The target is a bacterial maltose acetyltransferase domain-containing protein.

Target sequence: MKSEKEKMLTGEIYDCGDKELISRWHRAKELTRLYNQAPTDQPEVLDKILSELLGSRGENVWIAAPIHVDYGENIHIGNNCEINLNCTFLDCNTITIGDNTVIGAGSIITKSIPADSLAVGNPCKVIRQIQ

Starting nanobody, numbered sequentially along the chain: QVQLVESGGGLVQAGGSLRLSCAASGFTDKPIFAHWYRQAPGKEREWVAAIDLRDGETHYADSVKGRFTISRDNAKNTVYLQMNSLKPEDTAVYYCNVLARSSSGRFRFYWGQGTQVTVSS

This is the structural model for those sequences.
Amino acid sequence: MKSEKEKMLTGEIYDCGDKELISRWHRAKELTRLYNQAPTDQPEVLDKILSELLGSRGENVWIAAPIHVDYGENIHIGNNCEINLNCTFLDCNTITIGDNTVIGAGSIITKSIPADSLAVGNPCKVIRQIQ
Amino acid sequence: QVQLVESGGGLVQAGGSLRLSCAASGFTDKPIFAHWYRQAPGKEREWVAAIDLRDGETHYADSVKGRFTISRDNAKNTVYLQMNSLKPEDTAVYYCNVLARSSSGRFRFYWGQGTQVTVSS
Repeated sequence: MKSEKEKMLTGEIYDCGDKELISRWHRAKELTRLYNQAPTDQPEVLDKILSELLGSRGENVWIAAPIHVDYGENIHIGNNCEINLNCTFLDCNTITIGDNTVIGAGSIITKSIPADSLAVGNPCKVIRQIQ
Repeated sequence: QVQLVESGGGLVQAGGSLRLSCAASGFTDKPIFAHWYRQAPGKEREWVAAIDLRDGETHYADSVKGRFTISRDNAKNTVYLQMNSLKPEDTAVYYCNVLARSSSGRFRFYWGQGTQVTVSS
């Protein structure tokens, strides 16, 4: 039988009040609180928090605080990405951000963004390839 | 040092027009996109328009499409926002934002200080 997390990630109907999902959600909120409050001139601290928060990330990834997520662990960011301030990842599904992609300030990301993209808005949409 | 200076804000009656300017200086990286954002009282900063500085292609948020026009003057290093048919809902601080790319391919955003636009009914 699938867990509620497995149902969520496969797009099936799931119980968002499941105790495991709530526990992962609280973990993510605490890590984002720490990231958003950390001094900006301590890159090793910021880097460690992002490594615990995100599912994965490549090289040369910059994320301007504040960042907001549901779970964090369902977010995968490629190489050479720039996420501007006040972006929200609604990662009730797997969200992958492709290489060389820039996400504009205040964007609400609900699905994966392909590589080489400039994406903005609510919901976040690709408006141009950067190339 | 990079500077983005917005100007042209002010008080205008609904239905009126304003033209905002964003003068850029001090870049060592290559600017590739310019944007306008706005922030109304009590709301989050939201994207309004973009221009690709490489070829001049423009993009707009649905809420301003048909009323606002982003443009540039490369000789003056200035980006403009022509705002027509203004509504009270357009009242906000408008921010210029520039995305630049270094020779190594890394990206960096720059923000201006903002200019107030107030649209009275």

All structures and binding effects described here are computed by a model rather than measured.

Q: With the starting nanobody as the baseline, what does F107I in its CDR3 do?

A: Predicted binding is weaker. The phenylalanine ring lies against target N80, N100, V102 and I130, whereas isoleucine reaches only V102. Nearby, the backbone of binder G105 loses its hydrogen bond to target N80, and binder R54 comes off target I130. Binder L99 and R101 make new contacts, but these apparently cannot replace a broad ring. F107 stays.

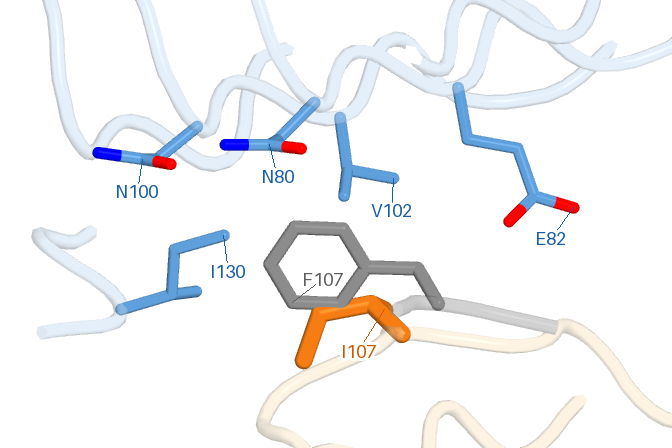
F107I beside target N80, N100, V102 and I130, with the old side chain in gray, the new one in orange and target residues in blue. The close-ups each come from a single predicted structure, whose polar contacts are dashed; the text follows the consensus of the predictions, so the two can differ.

Q: How does F109V, also in the binder's CDR3, compare with the baseline?

A: This mutant has stronger predicted binding. Phenylalanine touches target E82, N84 and V102, while valine keeps E82 and N84 and gives up V102. The contacts alone do not explain the gain, though a compact side chain may sit more easily against these polar residues. F109V joins the baseline.

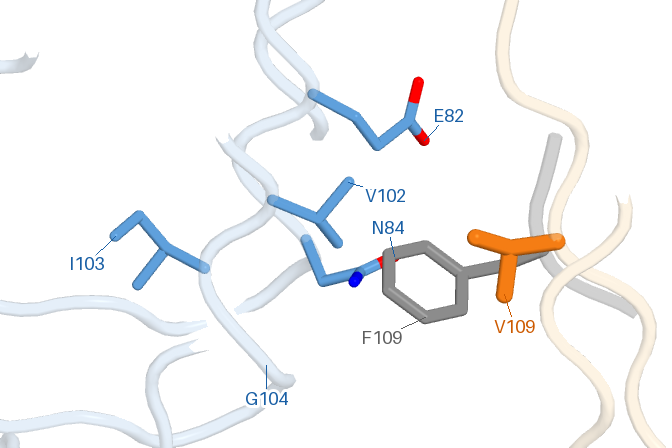
F109V with target E82, N84 and V102.

Q: What happens when F107Y adds a hydroxyl to the binder's ring at 107?

A: The change weakens predicted binding. In the current baseline, F107 rests on target E82, N100, V102 and I130. Tyrosine keeps all of these and adds a hydrogen bond to the backbone of N100. Elsewhere, binder F33 gains contact with target I130, while binder R106 stops packing against target N60. The hydroxyl may cost more to bury than its bond returns. F107 is retained.

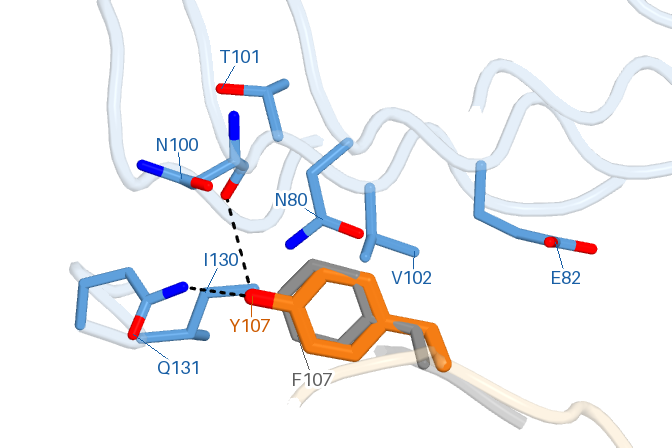
F107Y among target E82, N100, V102 and I130.

Q: What is the effect of R101L in the binder's CDR3?

A: Predicted binding is far weaker. Arginine only grazes target N80, N100, I130 and Q131, yet with leucine the model finds no reliable way to place the nanobody. Such light contacts do not account for the loss. Arginine may support the loop's shape, or suit these largely polar surroundings better than a hydrophobic residue does. The baseline keeps R101.

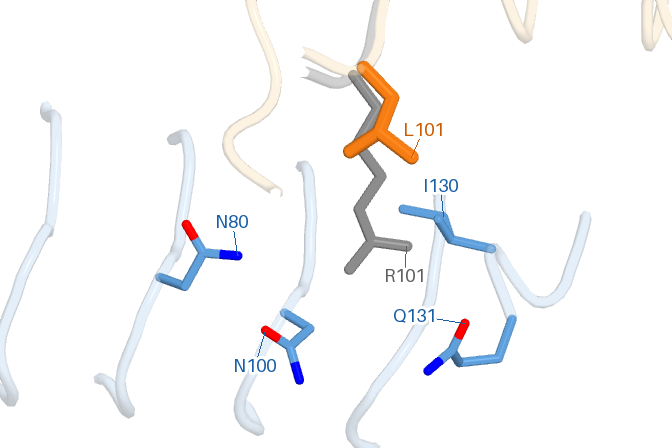
R101L, with the mutant laid onto the baseline's pose, near target N80, N100, I130 and Q131.

Q: How does the nanobody fare with D55Y in CDR2?

A: Predicted binding is about the same. Aspartate forms a salt bridge with target R128. Tyrosine instead lies against target L118 and I130, and the nanobody adopts a different pose. Hydrophobic contact may offset the lost charge pair, but the altered pose prevents a clean comparison. The change is not carried forward.

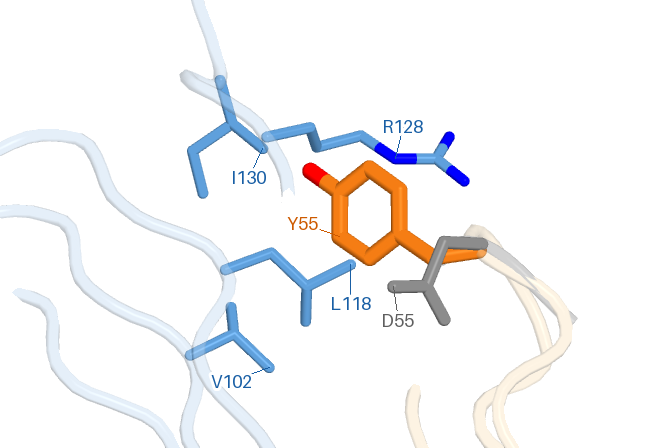
D55Y, with the old binder laid onto the new pose, near target L118, R128 and I130.

Q: What follows from F33Y in the binder's CDR1?

A: The mutant's predicted binding is much weaker. Phenylalanine sits against target L118 and R128, a suitable place for a ring, which can cover both a leucine and the long stem of an arginine. Tyrosine yields no dependable pose, so its contacts cannot be read. Possibly the site has no room or polar partner for a hydroxyl. F33 remains.

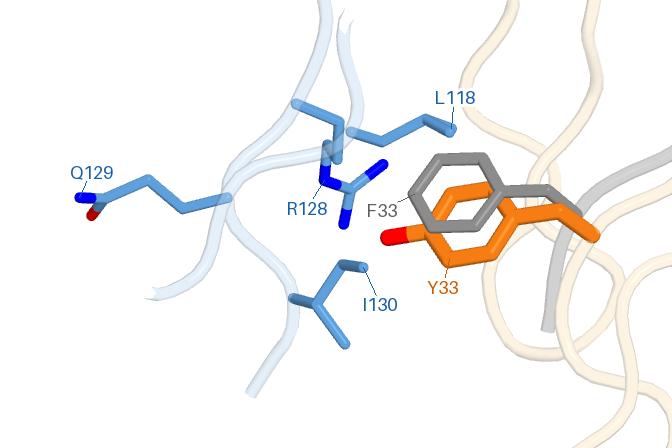
F33Y next to target L118 and R128.

Q: What does R106I do in the binder's CDR3?

A: It makes predicted binding weaker. Arginine lies along target N60, an asparagine in a loop, while isoleucine just brushes N60 and N80. Isoleucine is shorter and branches close to the backbone, which may keep it from settling against N60. The baseline is unchanged.

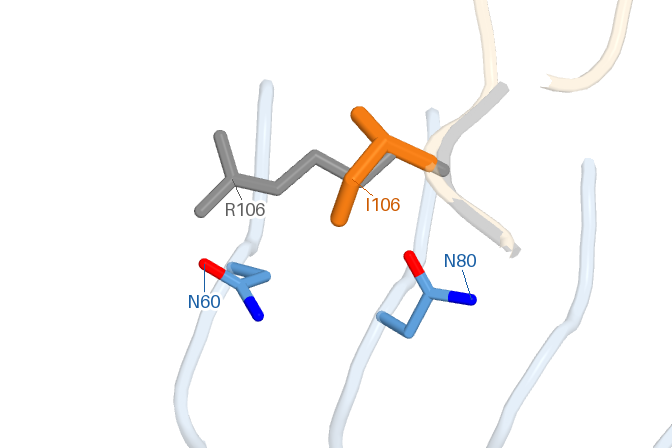
R106I with target N60 and N80.

Q: How does H35M, in the binder's CDR1, affect the design?

A: Predicted binding becomes stronger. Histidine and methionine both touch target L118, so the gain involves no new partner. A flexible, nonpolar methionine plausibly fits against a leucine better than a rigid, polar ring does. The baseline now carries H35M along with F109V.

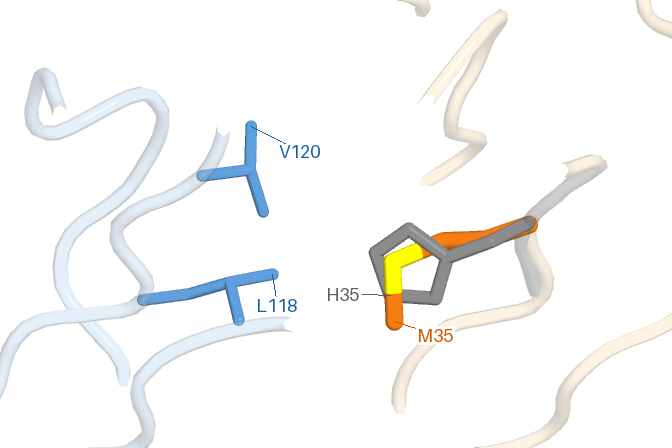
H35M beside target L118 and V120.

Q: What comes of D52L in the binder's CDR2?

A: Weaker binding is predicted. Aspartate both touches target R128 and forms a salt bridge with it, and leucine preserves only the touch. Binder R54 also loses its packing on target I130 and its hydrogen bonds to the backbone of Q129 and I130. A new bond from binder R101 to the backbone of target Q131 does not appear to compensate. The negative charge probably both holds R128 and helps position R54, and D52 is kept.

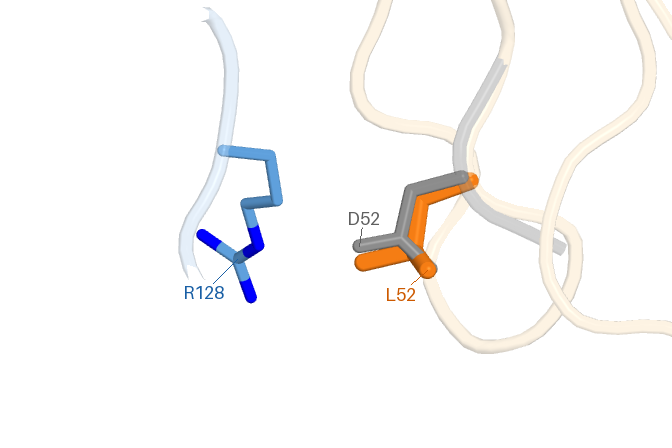
D52L facing target R128.

Q: What if F107S puts a small polar residue at binder position 107?

A: Predicted binding is weaker than the baseline's. Where the ring covers target E82, N100, V102 and I130, serine only skims E82 and V102. As with isoleucine, binder R54 leaves target I130 and binder G105 loses its backbone bond to target N80. Serine seems too small to fill the site or support the neighboring contacts, and the change is dropped.

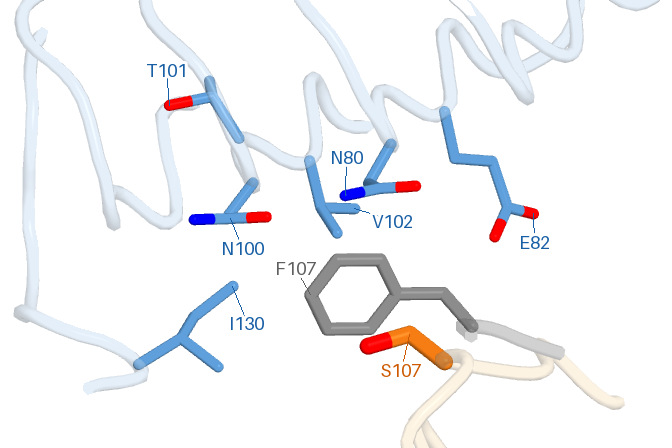
F107S with target E82, N100, V102 and I130.

Q: How does proline behave at the same binder position, in F107P?

A: Here predicted binding is far weaker. Of the ring's target partners, proline retains only V102, and the contacts of binder R54 with I130 and binder G105 with N80 go too. Binder F33 and L99 now touch target I130, and binder W111 reaches target N84, suggesting some rearrangement. Besides removing the aromatic surface, proline restricts the backbone and may distort CDR3. F107 stays.

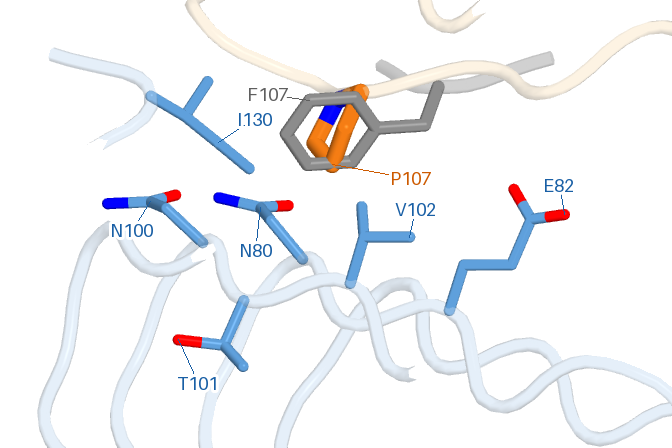
F107P with target E82, N100, V102 and I130.

Q: What is the result of V109Y in the binder's CDR3?

A: This change gives weaker predicted binding. Tyrosine keeps valine's contacts with target E82 and N84 and extends to V102, as the original phenylalanine does. Meanwhile, binder M35 loses touch with target L118. Both aromatic residues fare worse here than valine, which suggests that bulk at 109 interferes with the fit nearby. V109 is retained.

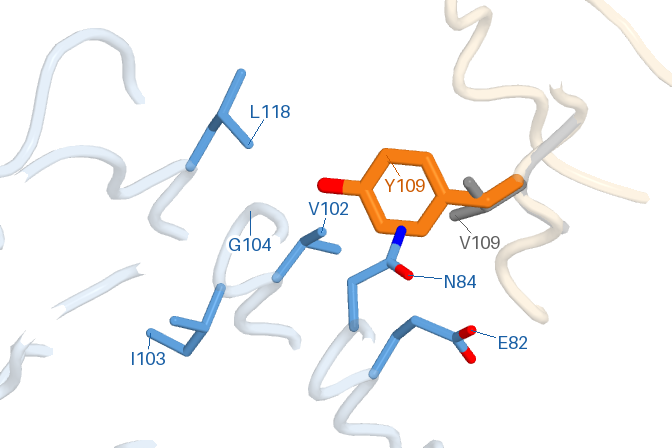
V109Y near target E82, N84, V102 and L118.

Q: How does the binder respond to R106F?

A: Predicted binding is essentially unchanged. In this baseline, arginine forms a hydrogen bond with target N60, and phenylalanine packs against that residue instead. Neither the positive charge nor the bond seems essential when another contact with N60 replaces it. With no clear gain, R106 stays.

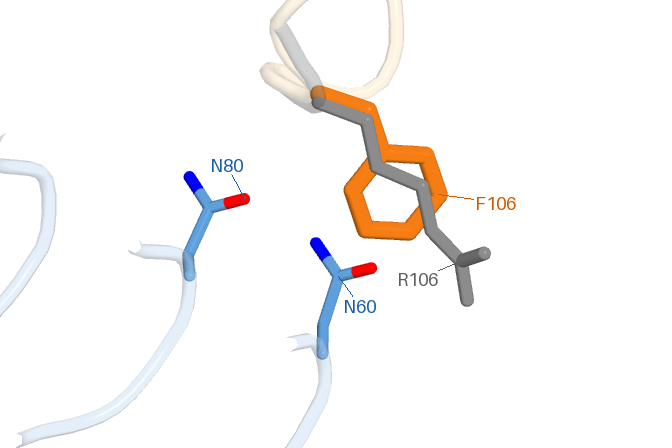
R106F with target N60 and N80.

Q: What does V109T do at binder position 109?

A: It leaves predicted binding about level. Valine packs against target E82 and N84. Threonine, similar in size and shape, still packs against E82 and forms hydrogen bonds with both. Those bonds may merely repay the cost of taking water away from the hydroxyl, so size appears to matter more here than polarity. The baseline keeps valine.

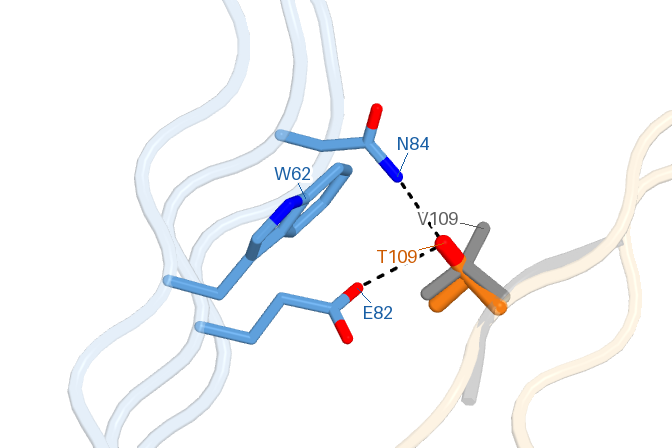
V109T beside target E82 and N84.

Q: How does F107N, an amide in place of the binder's ring, compare?

A: Predicted binding comes out weaker. Asparagine holds on to target V102 and I130 but misses E82 and N100. Once more, binder R54 slips off target I130 and binder G105 loses its bond to target N80. A short polar group is probably a poor cover for valine and isoleucine, and the change is set aside.

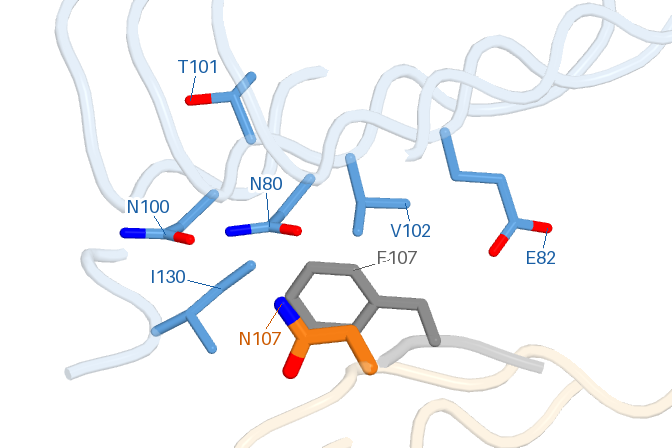
F107N with target E82, N100, V102 and I130.

Q: What happens with R106L in the binder's CDR3?

A: There is no appreciable difference in predicted binding. Leucine trades arginine's hydrogen bond to target N60 for packing against it, as phenylalanine does. Isoleucine, which is just as hydrophobic, hardly reaches N60 and does worse against an earlier baseline, so shape is the likelier requirement. R106 remains.

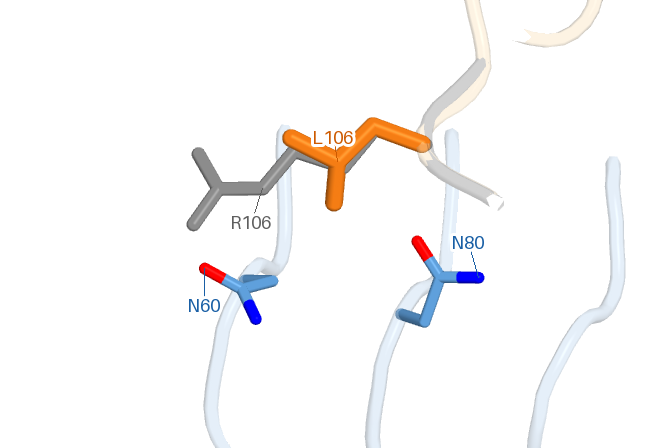
R106L with target N60 and N80.

Q: What does the binder's F107V change do?

A: The mutant shows weaker predicted binding. Valine touches target V102 but not E82, N100 or I130. Other binder residues shift as well: M35 leaves target L118, W47 leaves target I127, and L99 moves from target V102 to L118. As with isoleucine, being hydrophobic seems insufficient without the ring's breadth. F107 is kept.

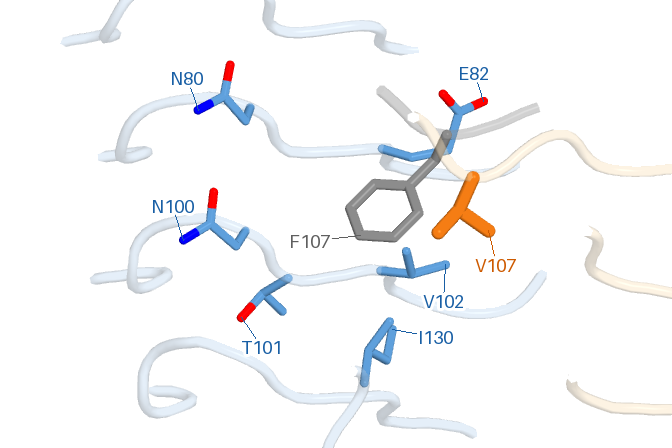
F107V with target E82, N100, V102 and I130.

Q: What is the outcome of R101P in the binder's CDR3?

A: Predicted binding is much weaker. Arginine lightly touches target N80, N100, I130 and Q131, while proline has no consistent contact. Binder W47 comes off target I127, R54 comes off I130, and G105 loses its bond to N80, although binder F33, S104 and R106 find new partners. Together with the leucine result, this suggests that arginine helps organize the loop, a role its direct contacts understate. R101 stays.

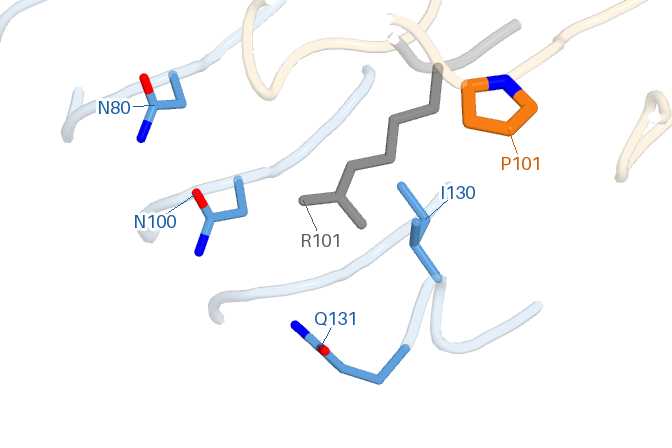
R101P near target N80, N100, I130 and Q131.

The best design overall carries H35M and F109V. It has a confidently modelled interface and far stronger predicted binding than the starting nanobody.

Final sequence: QVQLVESGGGLVQAGGSLRLSCAASGFTDKPIFAMWYRQAPGKEREWVAAIDLRDGETHYADSVKGRFTISRDNAKNTVYLQMNSLKPEDTAVYYCNVLARSSSGRFRVYWGQGTQVTVSS

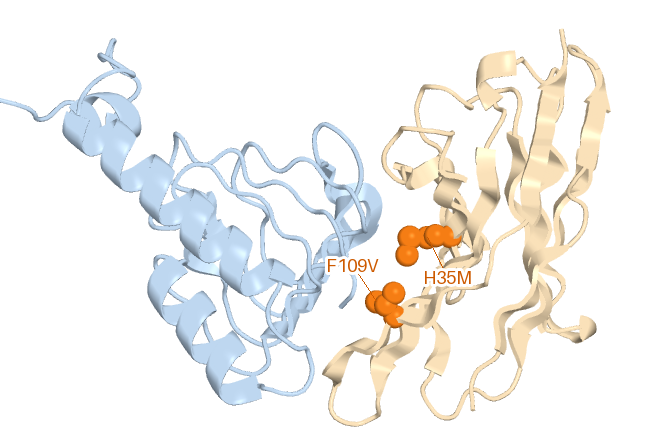
The whole final complex, with the target in pale blue, the binder in pale orange and the side chains that differ from the start as orange spheres.

For this target, the predictions favor nonpolar side chains over the strand residues V102 and L118. Binder position 107 does best with phenylalanine, spanning target E82, N100, V102 and I130. Against target L118, the predictions favor phenylalanine at binder position 33 and methionine at 35. Binder position 109, facing target E82 and N84, suits a compact valine or threonine.

Target R128 is best met by aspartate at binder position 52, which appears to help binder R54 bond to the target backbone. Binder D55 and E57 also pair with R128, though D55 can give way to tyrosine in a different pose. Arginine is favored at binder position 101 despite its light contact, while 106 accepts arginine, phenylalanine or leucine against target N60. Binder framework residues complete the modelled interface, with Y37 and W111 on target A105, E44 on N86, and W47 on V120 and I127, but their preferences are untested.

In the binder, the predictions argue against tyrosine at 33 or 107, smaller residues or proline at 107, aromatic bulk at 109, isoleucine at 106, leucine at 52, and leucine or proline at 101.